The target is barstar from Kribbella: MSYELVFWQQSASQTLDPESIYQELMDERGSVPGLNDIPVDAFLDALVASFPGASREANGASEWLTWVSPTQRAGLEVTWSRHHLRADCRGMSGDNMNRIVNVAIGLGCPLYDPQVGERFAFDGH

The starting design is an 84-residue minibinder: DDLRPDDDVESIMLVRQGGVNYKIAFARRDGRLLMFIYRVERDANGRPVPTLILSTEVSDEEAEDIAEFLREHADSAIYFRFER

The site combines barstar's N-terminal strand, a helix bearing M97, N98, V101 and I105, and the stretch from L111 to F122, where hydrophobic V116 and F120 lie among acidic D113 and E118. The binder meets it mostly with β-strands. All structures and outcomes here are computed, and none has been checked at the bench.

## Step 1: I12→E and K23→E

Binder I12 rests against target F120, and binder K23 forms a salt bridge with target E118. Turning both into glutamate likely makes a looser binder, and no reliable pose emerges. Charge beside an aromatic ring and repulsion from E118 are both plausible causes. The starting design remains the parent sequence, the best so far and the base for the next change.

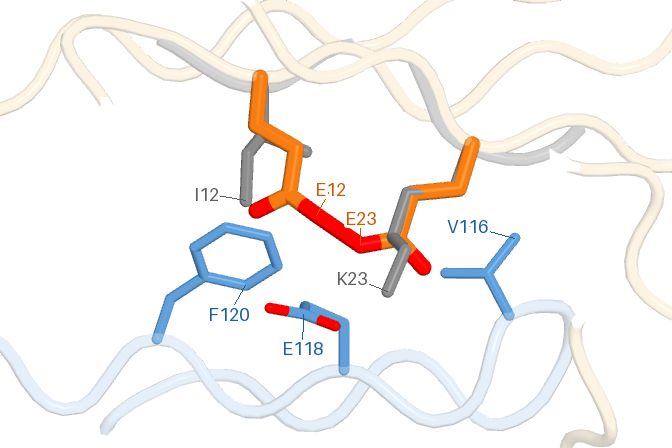
I12→E and K23→E overlaid on the earlier pose, with old side chains gray, new ones orange, and target V116, E118 and F120 blue. In every panel, a dashed line is a polar contact in that particular model; the text goes by what most predictions agree on, which may be fewer bonds.

## Step 2: K23→L

Leucine replaces the lysine that pairs with target E118. The predicted affinity is greatly improved, and the change is kept.

L23 lies against target F120. Binder I78 and the Y79 backbone also engage target N98, while binder R42 and P48 let go of target E19. Covering the aromatic ring is probably worth more than a salt bridge that competes with water.

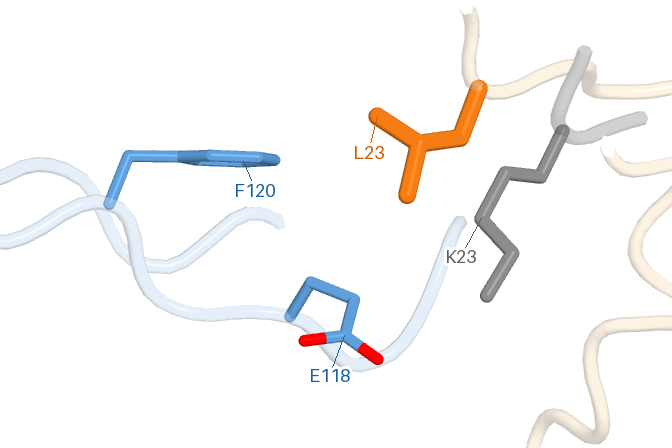
K23→L beside target E118 and F120.

## Step 3: V40→L

Binder V40 touches target V116. When V40→L enters the parent sequence, modelled binding declines sharply. The variant has no dependable pose, perhaps because leucine reaches too far for this spot.

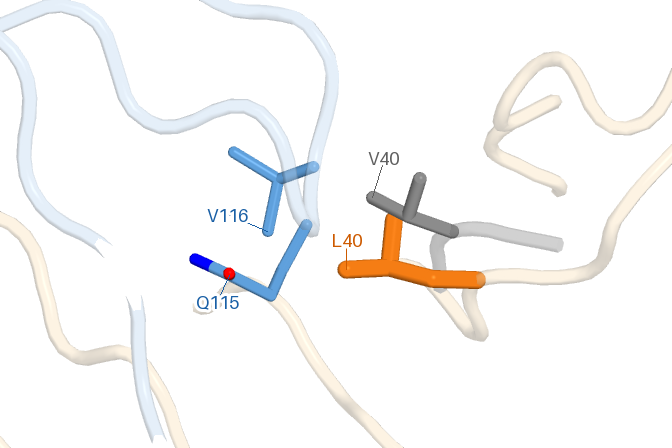
V40→L near target Q115 and V116.

## Step 4: L14→Y

Binder L14 nestles among target D113, V116 and F120. With tyrosine there, predicted binding goes far down. The binder cannot be placed with confidence, and the ring may simply be too bulky.

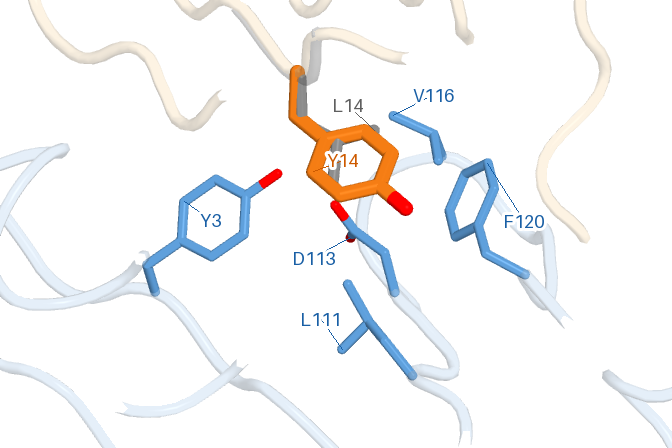
L14→Y overlaid on the earlier pose among target Y3, L111, D113, V116 and F120.

## Step 5: A77→L

Binder A77 only grazes target G94 and D95. A77→L is expected to make a much looser binder than the parent sequence. Leucine still brushes G94, and binder L23 picks up target E118, so the contacts do not explain the loss.

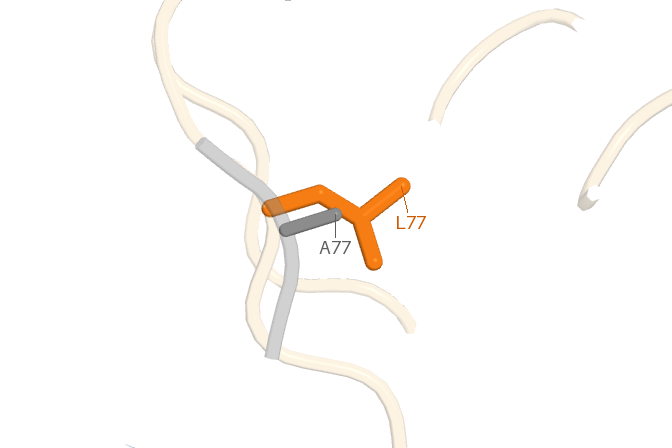
A77→L, with no target residue close enough to draw.

## Step 6: R81→M

Binder R81 makes only glancing contact with target F122. Methionine here improves the computed affinity and joins the parent sequence. M81 has no lasting contact with barstar, leaving the reason unclear.

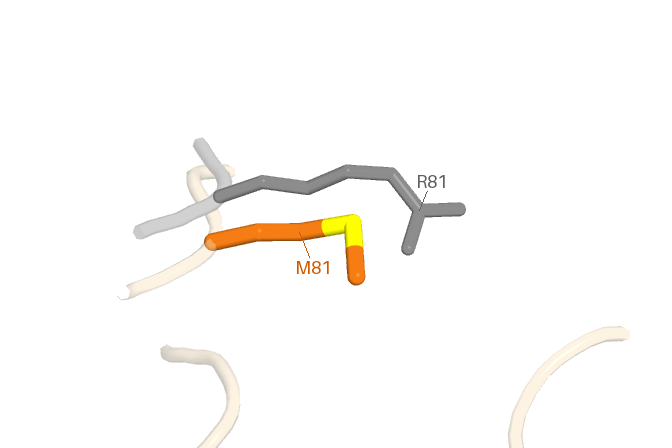
R81→M, with no target residue within drawing range.

## Step 7: V40→I

Isoleucine adds one carbon to the valine facing target V116. When it is introduced, predicted binding declines. I40 still meets V116, but binder R42 loses its hydrogen bond to the target's P114 backbone. Together with the leucine result, this suggests little room beyond valine.

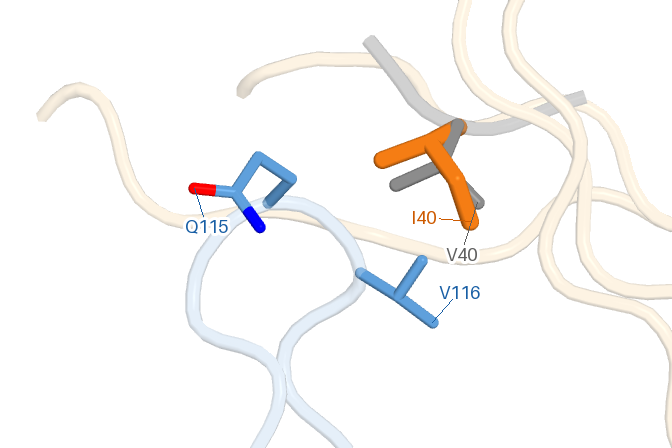
V40→I next to target Q115 and V116.

## Step 8: R16→E and L23→K

Binder R16 hydrogen-bonds to the target's S2 backbone and leans on its Y3, while binder L23 covers target F120. With both changes, modelled binding drops steeply.

E16 touches target M1 instead, and K23 regains target E118. The contacts with target E19 return, but binder I78 leaves target N98. Undoing step 2 could explain much of the loss, so E16's share is unknown.

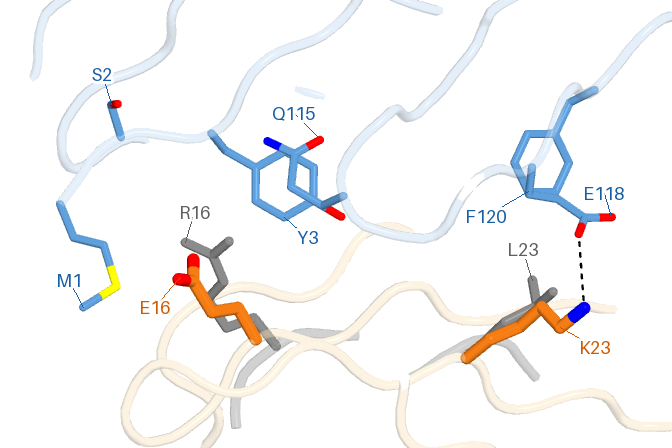
R16→E and L23→K with target M1, S2, Y3, Q115, E118 and F120.

## Step 9: R16→L and N21→Y

Binder R16 contacts target S2 and Y3, and binder N21 sits against target Q115. The two changes are predicted to make a far looser binder.

L16 meets target M1 and Y21 spans Y3 and Q115. Binder F80 gains target F122, while binder I78 loses target N98. Both R16 variants give up the S2 hydrogen bond, which may matter, but neither isolates it.

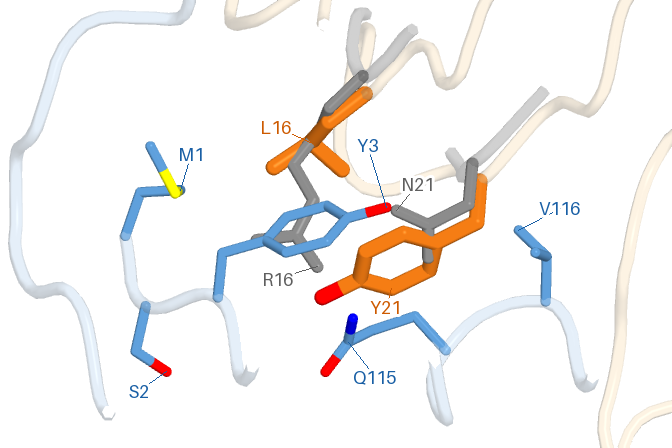
R16→L and N21→Y with target M1, S2, Y3, Q115 and V116.

## Step 10: D6→G and E83→P

Neither of these binder loop residues touches barstar consistently. Changed together, they give a better predicted affinity, and both carry forward.

P83 settles against target I105 and F122. Binder F80 also reaches I105 and binder L23 adds target E118, though contacts with target Q115 and P114 lapse. Proline's rigid, nonpolar ring plausibly suits this hydrophobic patch, but G6, still away from the target, may contribute too.

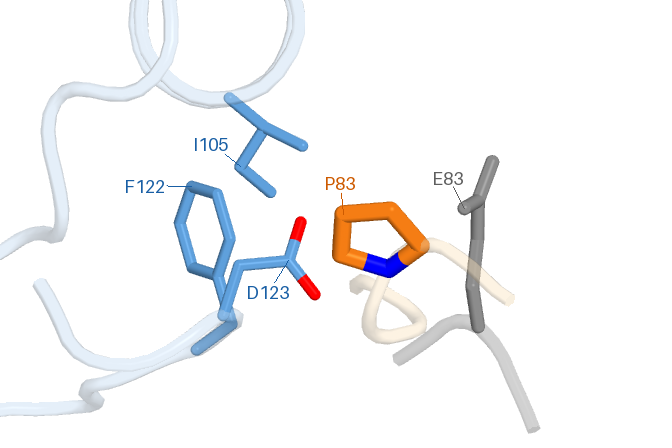
E83→P near target I105, F122 and D123, with the old binder overlaid on the new pose.

## Step 11: L14→F

Binder L14 still contacts target D113, V116 and F120. When phenylalanine takes its place, computed binding declines heavily, with no trustworthy pose. Phenylalanine lacks tyrosine's hydroxyl, so ring size or shape looks like their shared problem.

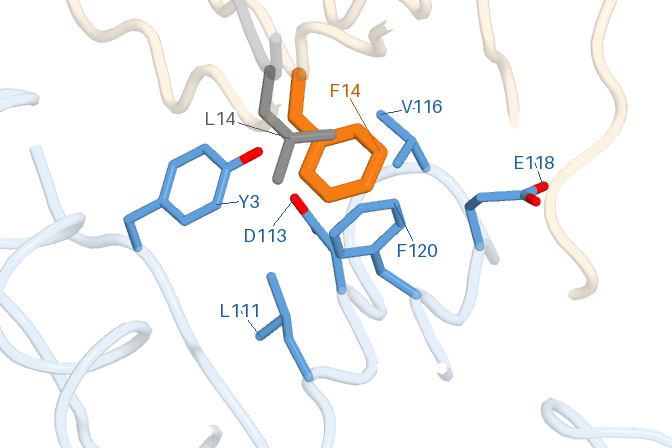
L14→F among target Y3, L111, D113, V116, E118 and F120.

## Step 12: I12→M

Binder I12 presses on target F120. With methionine, expected binding goes down a long way. M12 keeps that contact and binder R42 recovers its bond to target P114, but binder P83 loses target I105. Branched isoleucine may brace the strand better than flexible methionine.

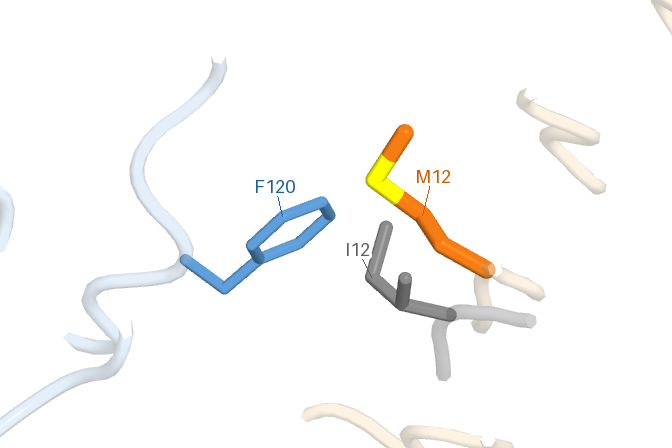
I12→M beside target F120.

## Step 13: P48→I and I78→V

Binder P48 lies on target V116 and G117, and binder I78 on target Y3, M97 and N98. This pair of changes is predicted to loosen binding greatly, and no convincing pose results. Losing proline's shape, shortening I78, or both could be responsible.

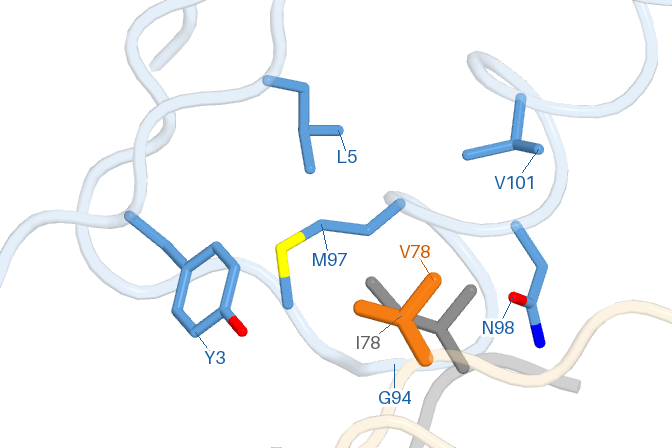
I78→V among target Y3, L5, G94, M97, N98 and V101.

## Step 14: L14→N

A polar residue of similar size replaces the leucine touching target D113, V116 and F120. The modelled affinity is compromised.

N14 hydrogen-bonds to D113 and keeps the other two partners. Elsewhere, contacts with target Q115 and E19 return, binder L23 shifts from F120 to V116, and binder P48 and I78 lose some packing. Asparagine seems to fit, but its hydrogen bond probably cannot repay the lost hydrophobic cover.

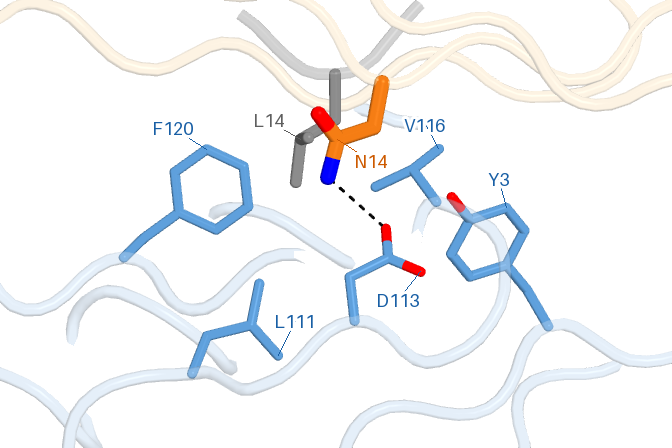
L14→N among target Y3, L111, D113, V116 and F120.

## Step 15: L23→K

Binder L23 now touches target E118 and F120. When lysine alone is restored to the parent sequence, predicted binding falls sharply.

Salt bridges to target E118 and E19 re-form, as do contacts with its P114 and Q115. However, K23 leaves F120, binder I78 leaves target N98, and binder P83 leaves target I105. As in step 2, packing appears to outweigh charge pairing.

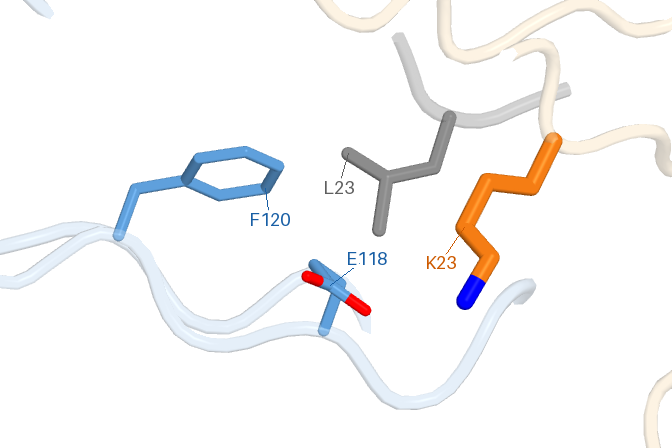
L23→K beside target E118 and F120.

## Step 16: F80→K

Binder F80 sits among target V101, I105, L111 and F120. With lysine, computed binding goes far down and the pose becomes uncertain. These nonpolar neighbours probably offer nothing to offset burying a charge.

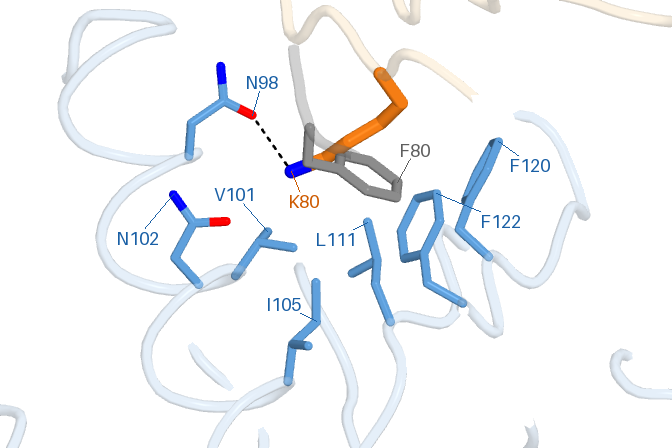
F80→K among target N98, V101, N102, I105, L111, F120 and F122.

## Step 17: I12→K and P83→Q

Binder I12 contacts target F120, and binder P83 contacts target I105 and F122. Changing both is expected to make a much looser binder, and no reliable pose is found. Each puts a polar group against hydrophobic surface, so either could be to blame.

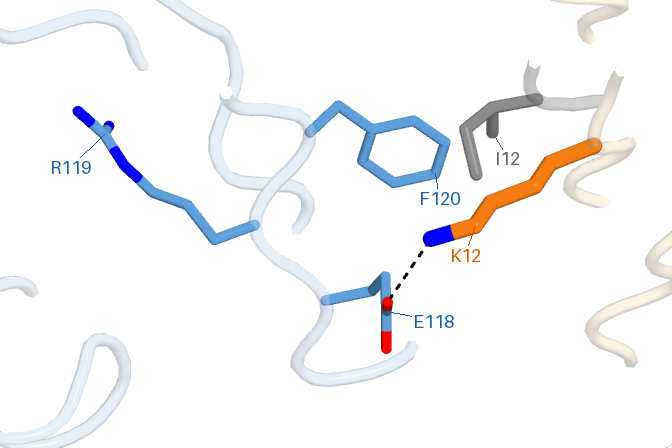
I12→K overlaid on the earlier pose near target E118, R119 and F120.

## What this barstar wants

The best design comes from step 10. It carries D6→G, K23→L, R81→M and E83→P, and is predicted to bind far better than the start, with a confidently modelled interface.

Its sequence is: DDLRPGDDVESIMLVRQGGVNYLIAFARRDGRLLMFIYRVERDANGRPVPTLILSTEVSDEEAEDIAEFLREHADSAIYFMFPR

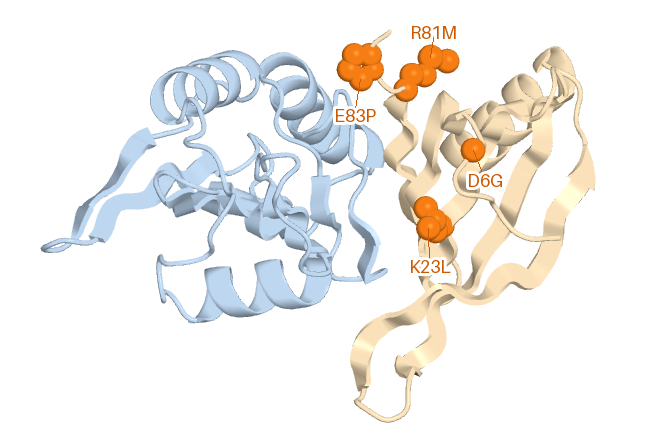
The final complex, with barstar pale blue, the binder pale orange, and side chains that differ from the start as orange spheres.

The predictions favor close-fitting hydrophobic cover around target F120: branched aliphatic side chains at binder 12, 14 and 23, with phenylalanines at 80 and 82. Beside it, compact V40 and P48 on the binder meet target V116. Binder I78 and the Y79 backbone hold the target helix at N98, and binder P83, introduced alongside G6, extends the cover to target I105 and F122.

They disfavor rings or asparagine at binder 14, methionine at 12, larger side chains at 40, leucine at 77, and lysine at 23 or 80. Even with an acidic target residue on offer, the models prefer a well-sized nonpolar side chain at 14 and 23 to a hydrogen bond or salt bridge.